The target is a nucleotidyltransferase domain-containing protein from Archaea.

Target sequence: MQIIRDTVINEARKEGVKVKDIILFGSRARGDYKEDSDWDLLIVVGSSPDRESVRRLQYRIYRALSRNRIYCDIIVVSEEYYVKYKNIVGTIAYYAHQEGKRVE

Starting minibinder sequence: GEEIFRNRIYIYGDGKLVTVLIKAKSINPPPRSLKTKLTGFLSDKEILELGKIVEEYEGKITEKKLEEFKKIIIEKFGLIQVN

Structure prediction before any mutation:
């Protein structure tokens, strides 16, 4: 998973965004996936970048990983969002906190 | 027979602007995927309420039930489809 971490950090740096955590979530983190299941990544970033920066970063990470033949759905959230919602059932932060696996 | 999807719903957002990501993948060959993204302004209380509805529609569902879910939450929470 080092390619994923390096790619995410490199693309975030180009956008002036600090990565606080990278969390694999969903079926692949739970272990109940099928071979064709999606890979889902939650990228927790410092500060609260504007929405255009978030969308651009998500796209850049997706494209950079696909060049290495790694296909993931990318969702970027702020650290503030993650801390606020990690204990609120139904949120992506809750499921990432409950079942997620850190990408190191 | 009737097409069955494995459905997963994620609620996320920054501030009060909330995104609902609906990812459904057919378990019938050939595989096809449906992805719907909805947005709206929801309070913390509304997020909890939405989460309870989400629990009823996750997992294996028909396409009809999936469309029912979208209609319910769009009308109830004033969500707008954005892709």

All structures and outcomes here are computed from a structural model, so they are plausible predictions that no measurement has confirmed.

What does L17E, in the binder's second strand, do to the starting design? Predicted affinity stays about the same. L17 rests against the target's R51, and although a glutamate could in principle pair with that arginine, the variant cannot be placed reliably enough to tell. The starting sequence remains the working design.

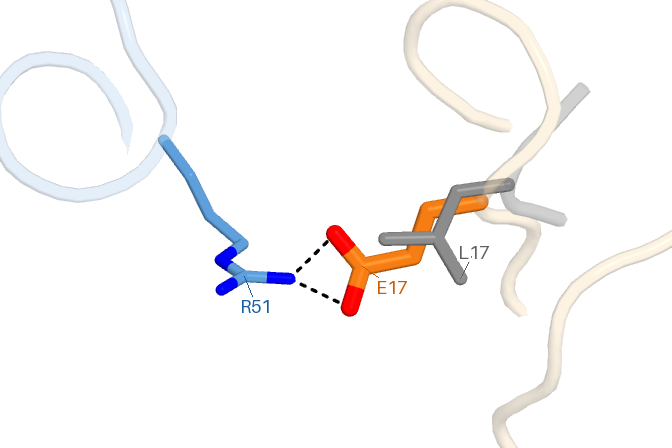
L17E is shown beside target R51, with the old side chain in gray, the new one in orange and the target in blue. Here and below, any dashes link polar atoms that lie close in one sampled model; the text follows the consensus of the predictions, so the two can differ.

How does R6E+K25D+I47K, spanning the first two strands and the helix, fare? It is expected to be a weaker binder and is set aside. Beforehand, binder K25 forms a salt bridge with target D36, binder I47 lies against target Y85, and binder R6 has no lasting partner. The new arrangement is uncertain. An acid facing D36 or a charge beside Y85 could be unfavorable, but this round cannot separate the mutations.

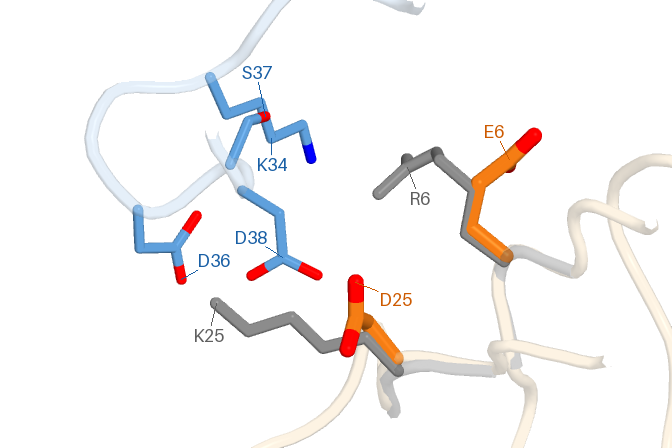
K25D and R6E are laid onto the earlier pose, with target K34, D36, S37 and D38.

What follows from Y12M in the first strand? Predicted affinity is lower, so the tyrosine stays. Its ring sits against the target's I75 and I92. Methionine is also hydrophobic, but its flexible chain may cover these isoleucines less well, an inference that the variant's uncertain placement cannot confirm.

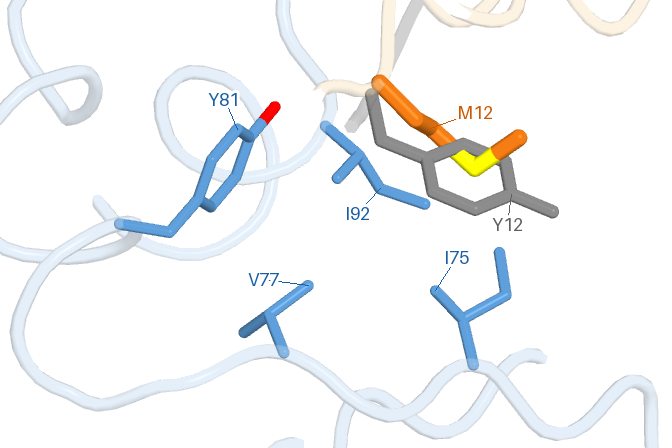
Y12M is shown with target I75, V77, Y81 and I92.

One position along, what is the effect of G13P? The variant is expected to be a stronger binder and becomes the working design. Glycine only grazes target Y81, whereas proline makes a backbone hydrogen bond to it and nestles against target Y85 and T91. The binder shifts: its I47 reaches target I88, its Y10 leaves target F25, and its I11 loses backbone hydrogen bonds to target Y81 and I92. Proline probably compensates by adding nonpolar surface and restraining a flexible backbone.

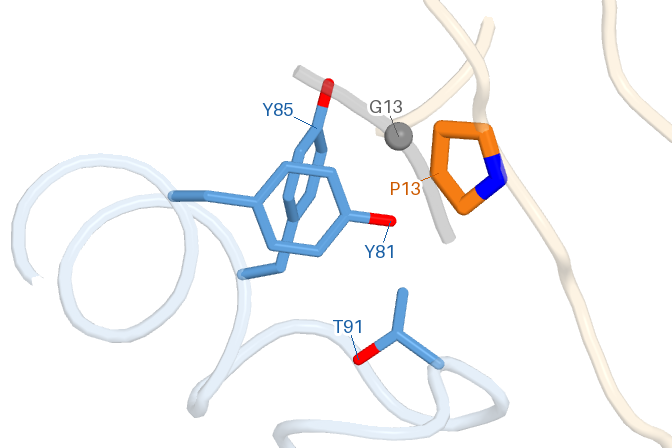
G13P is shown with target Y81, Y85 and T91.

How does the same strand respond to I11K? Predicted affinity is far lower, and the mutation is dropped. Binder I11 lies over target G90 and T91, with a hydrogen bond between its backbone and that of G90. No dependable complex emerges for lysine, whose charge may be costly to shield from water where the chains come so close.

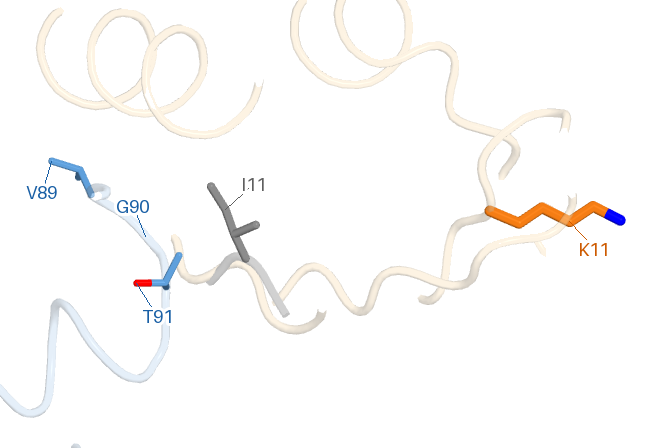
I11K is laid onto the earlier pose beside target V89, G90 and T91.

What happens with E58Q, in the loop after the binder's helix? It is far superior by the score and joins the working design. Glutamate hydrogen-bonds to target Y95 and leans against it, while glutamine keeps only the bond. The binder shifts again, its Y10 regaining target F25, its I11 the backbone bond to target I92, and its Y12 contact with target I75, while its I47 leaves target I88. Removing a negative charge may let the first strand seat more fully.

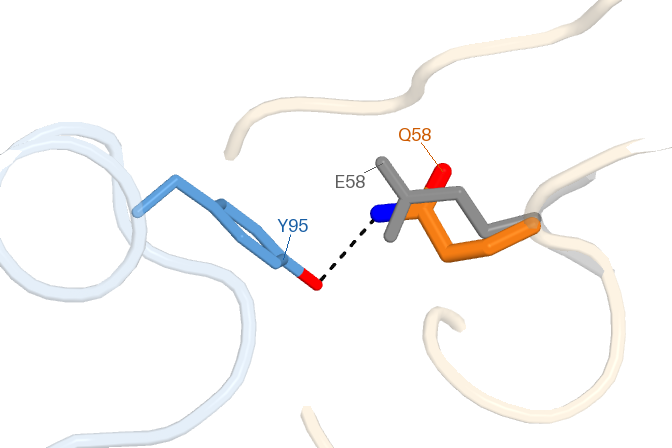
E58Q is shown at target Y95, with the old binder laid onto the new pose.

Where does I11L+K25F+K35H, with a mutation in each of three strands, rank? It is expected to be a much weaker binder and is not kept. Leucine preserves the contacts of binder I11. Histidine, however, reduces the salt bridge between binder K35 and target D38 to a glancing contact, and binder F25 loses the lysine's faint contact with target D36 and S37. The pose moves, and binder R6 leaves target D32. Losing positive charges near target acids is a plausible cause, though no mutation is isolated.

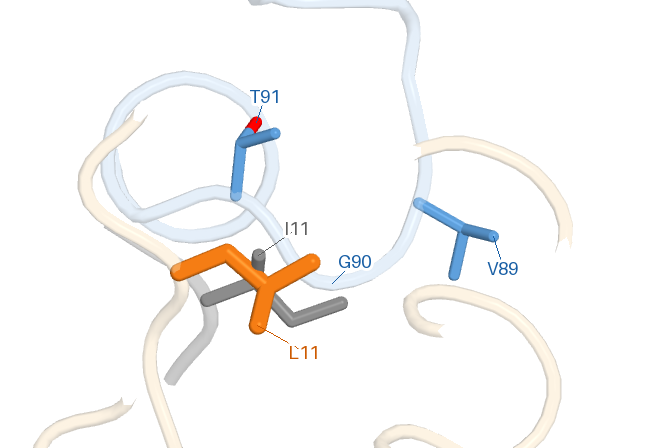
I11L is shown with target V89, G90 and T91.

What comes of P13K+L21Y+K23N in the first two strands? Predicted affinity falls sharply, leaving the working design unchanged. Binder K23 forms salt bridges with target D38, D40 and D73, none of which the short, neutral asparagine holds. Binder K13 touches target Y81 and Y85 but lacks proline's backbone bond, and binder Y21 loses leucine's slight contact with target I92. Binder R8 also parts from target Y95 and E99. Abandoning the acidic cluster is a likely cost, although the other mutations may contribute.

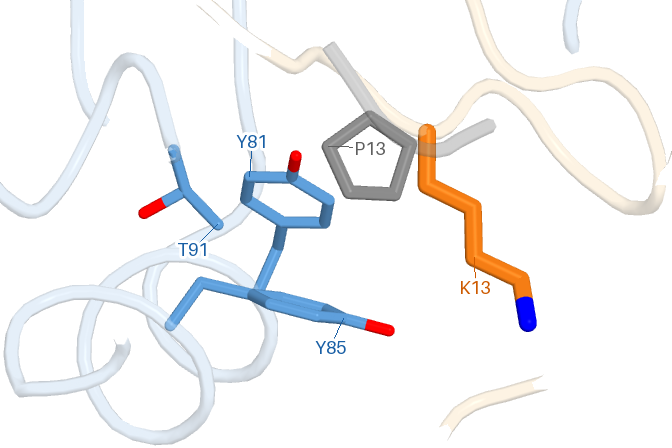
P13K is shown with target Y81, Y85 and T91.

What does the charge reversal E55K do in the helix? The variant is far inferior by the score, so glutamate stays in this round. Both side chains lie against target V89, but only glutamate hydrogen-bonds to target Y95. Binder R6, R8 and Y12 also lose their contacts with target D32, R30 and Y81, respectively. In this setting, the missing bond and a loosened first strand may account for the result.

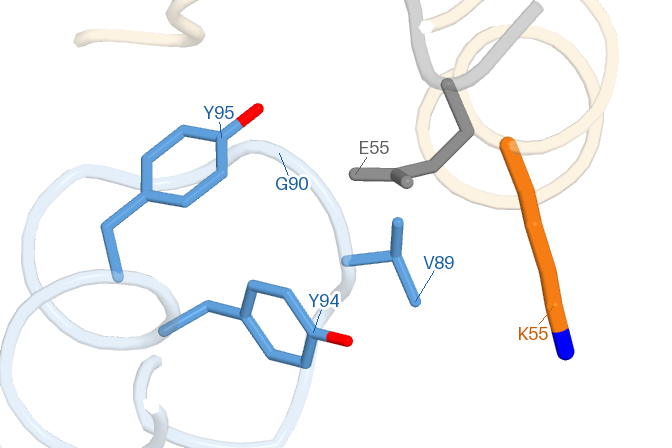
E55K is shown with target V89, G90, Y94 and Y95.

How does Y10Q, in the first strand, compare with the working design? It is expected to be a weaker binder and is discarded. Tyrosine spans target F25, I92 and Y95, whereas glutamine reaches only I92, and binder R6 and R8 lose contacts too. A broad aromatic ring seems to suit this nonpolar patch better than a slender polar amide.

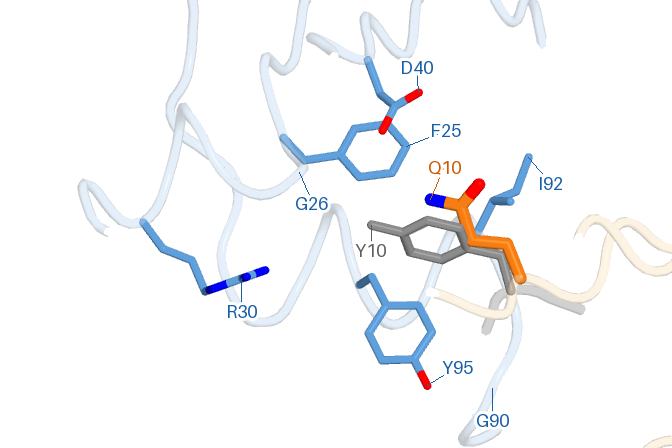
Y10Q is shown among target residues including F25, R30, I92 and Y95.

What does Y12M do now that the binder carries P13 and Q58? Predicted affinity is far lower, and tyrosine is again retained. Here the ring touches target Y81 as well as I75 and I92, so it may have more to lose than before. The methionine variant again has no trustworthy placement from which to read its contacts.

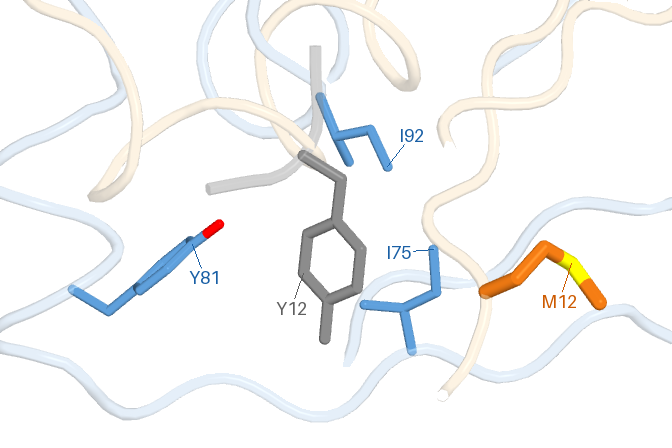
Y12M is laid onto the earlier pose with target I75, Y81 and I92.

What is the result of R8D+E55K+Q58R, across the first strand, helix and loop? Predicted affinity is higher, and all three mutations enter the working design. Binder R8 pairs with target E99 and touches target Y95, but sits against the like charge of target R30. Aspartate forms a salt bridge with R30 instead. Binder R58 lies along Y95 in place of glutamine's hydrogen bond, though it too approaches R30, and binder K55 keeps target V89 while losing the bond to Y95.

Elsewhere, binder R6 gains a salt bridge with target D32 while nearing R30, binder V54 meets target G90, and binder D44 loses its pairing with target K84. Since E55K alone is far inferior by the score, one or both of its companions apparently offset or alter its effect. Charge matching at R30 is a reasonable but unproven explanation.

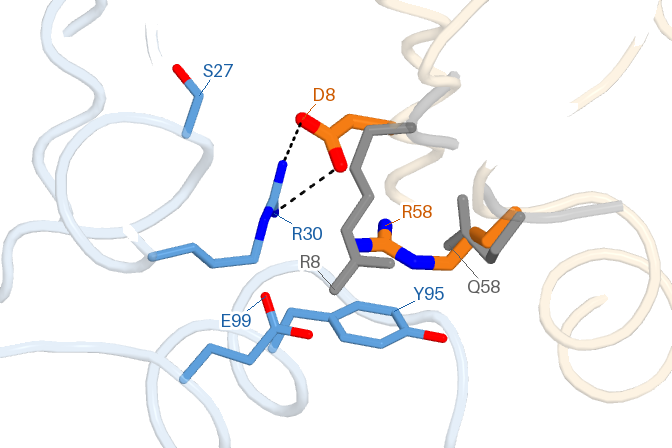
R8D and Q58R are shown with target S27, R30, Y95 and E99.

How does the design respond to Y12W+K25R+K55H, in two strands and the helix? It is expected to be a much weaker binder, and the mutations are dropped. Tryptophan keeps target I75 and I92 but loses target Y81. Binder R25 retains lysine's hydrogen bond to target S37 and adds target K34, while binder H55 keeps target V89 and bonds to target Y95. The larger ring may fit poorly, but the contacts do not explain so large a fall.

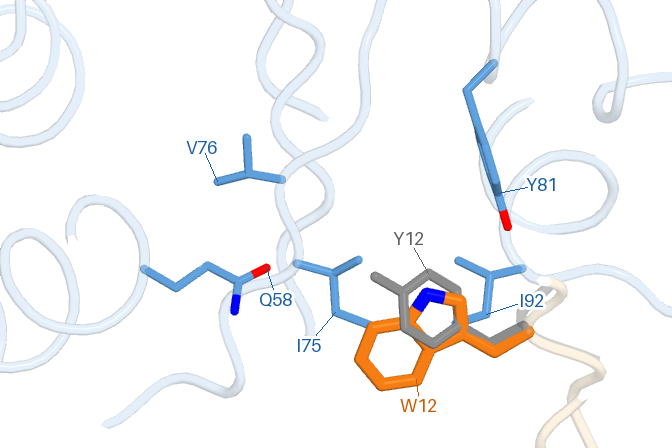
Y12W is shown with the target's Q58, I75, V76, Y81 and I92.

What about R6N+K35T+R58T, in the first strand, third strand and loop? This combination is far inferior by the score and is not adopted. Binder positions 6 and 35 lose their salt bridges with target D32 and D38, respectively, and binder T58 only skims target Y95. Binder K23 also loses target D40 and D73, and binder Y10 loses target F25. Despite some gains elsewhere, the short neutral side chains seem collectively unable to engage the target's acids.

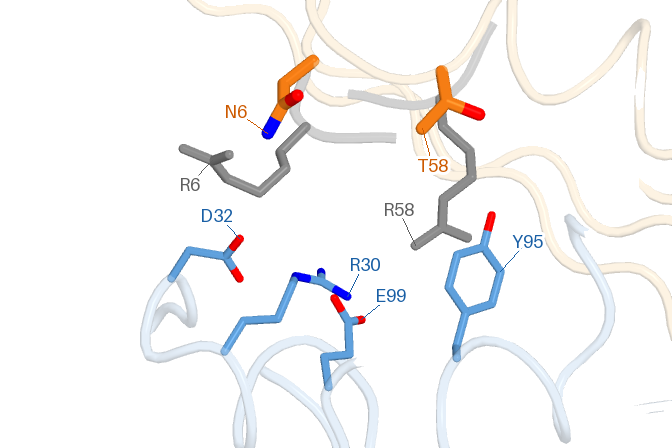
R58T and R6N are shown with target R30, D32, Y95 and E99.

How does D8Q+G51A+R58N, in the first strand, helix and loop, turn out? Predicted affinity is much lower, so the working design stands. Binder Q8 trades the salt bridge with target R30 for contact with target Y95, and binder N58 hydrogen-bonds to Y95 instead of lying along it. Binder position 51 brushes the target lightly either way, but binder R6 loses its bridge to target D32 and binder I11 leaves target T91. The lost charge pairs may matter, as may alanine's added methyl group near target V89.

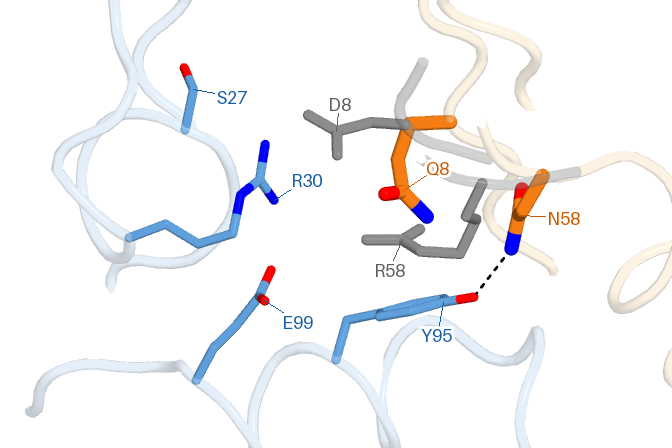
R58N and D8Q are shown with target S27, R30, Y95 and E99.

What does D14I change in the first strand? The variant is about level by the score, and aspartate is retained. Binder D14 forms a salt bridge with target R51, while isoleucine rests against the same residue. Arginine offers both a charged tip and a hydrocarbon stem, so one kind of contact may substitute for the other.

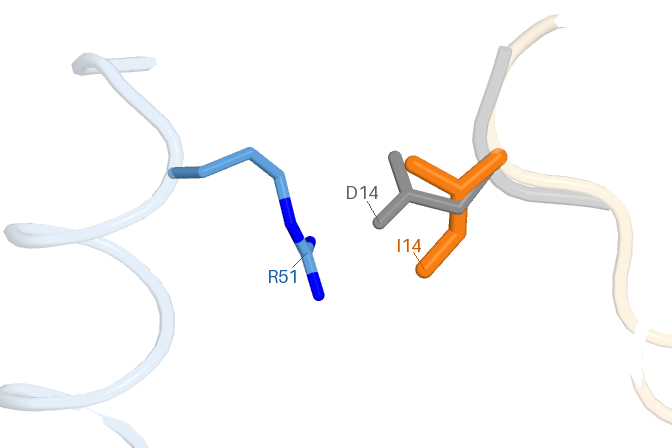
D14I is shown beside target R51.

Where does P13A+L48Q+R58P, again in the first strand, helix and loop, stand? It is expected to be a far weaker binder and is set aside. Alanine preserves proline's backbone bond to target Y81 and its contact with target Y85, and binder position 48 stays marginal at target I88. Binder P58, however, has no stable hold on target Y95, and binder V54 leaves target G90. The loop mutation is a suspect, though lost rigidity at binder position 13 could also count.

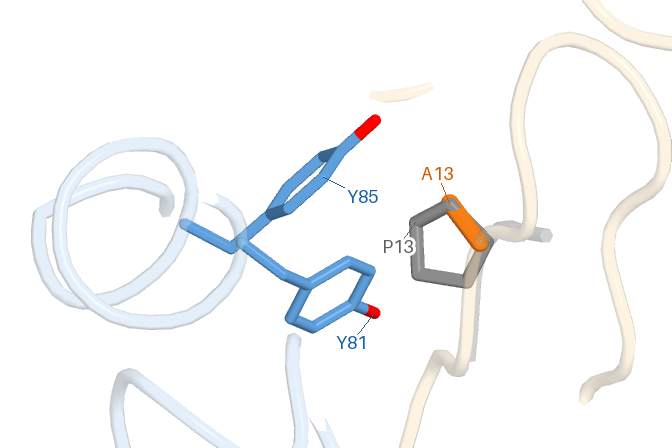
P13A is shown with target Y81 and Y85.

What is the effect of L21F+S26T+D44V, in the second strand and helix? Predicted affinity is far lower, and none is carried forward. Binder L21 has no regular partner, binder S26 just reaches target K34, and binder D44 only grazes target K84 and Y85. These slight contacts do not explain the outcome, and the variant's placement is unresolved. The mutations might disturb the binder's own shape.

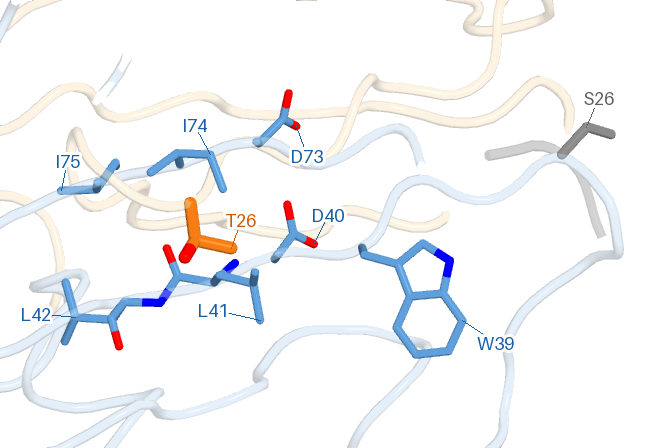
S26T is laid onto the earlier pose, with target residues including W39, D40, D73 and I75.

How does Y12L+D44N+R58F, in the first strand, helix and loop, compare? It is far inferior by the score, so the working design is unchanged. The mutations replace the ring that covers target I75, Y81 and I92, a marginal aspartate near target K84, and the arginine along target Y95. The new contacts cannot be assigned with confidence. The result fits the other losses of binder Y12, without singling out leucine.

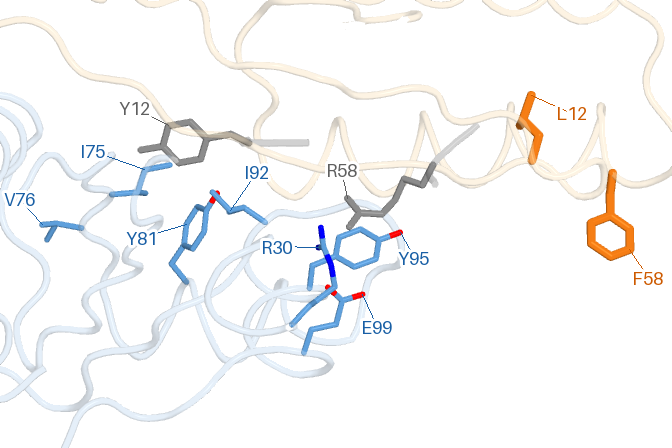
Y12L and R58F are laid onto the earlier pose, with target residues including R30, I75, Y81, I92 and Y95.

The best design overall carries R8D+G13P+E55K+E58R relative to the start. Its predicted affinity is far higher than the starting design's, and its interface is modelled with confidence.

Final sequence: GEEIFRNDIYIYPDGKLVTVLIKAKSINPPPRSLKTKLTGFLSDKEILELGKIVKEYRGKITEKKLEEFKKIIIEKFGLIQVN

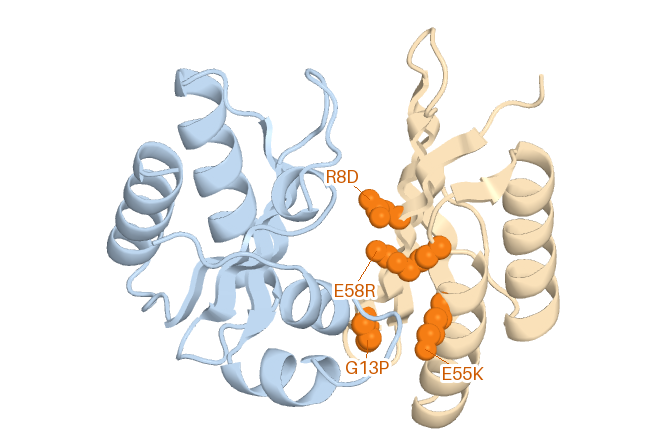
The final complex shows the target in pale blue and the binder in pale orange, with side chains that differ from the start as orange spheres.

Against this target, the predictions favor an interface built around the binder's first strand. It carries aromatic Y10 against target F25, I92 and Y95, nonpolar I11 with its backbone paired to target G90 and I92, tyrosine at position 12 against target I75, Y81 and I92, and proline rather than glycine at position 13 beside target Y81 and Y85.

Around this core they favor complementary charges: binder R6 for target D32, binder D8 for target R30, and binder K23 and K35 for the target's D38, D40 and D73. Binder position 58, beside target Y95, does better with glutamine than glutamate, and the best design has arginine there. Support for that arginine and the charge pairs comes from combined mutations, and K55 appears in an improved design only alongside D8 and R58. Binder positions 14 and 17, near target R51, tolerate the mutations tried. The predictions argue against replacing the binder's Y10 or Y12, putting lysine at its position 11, or stripping away the basic side chains that face the target's acids.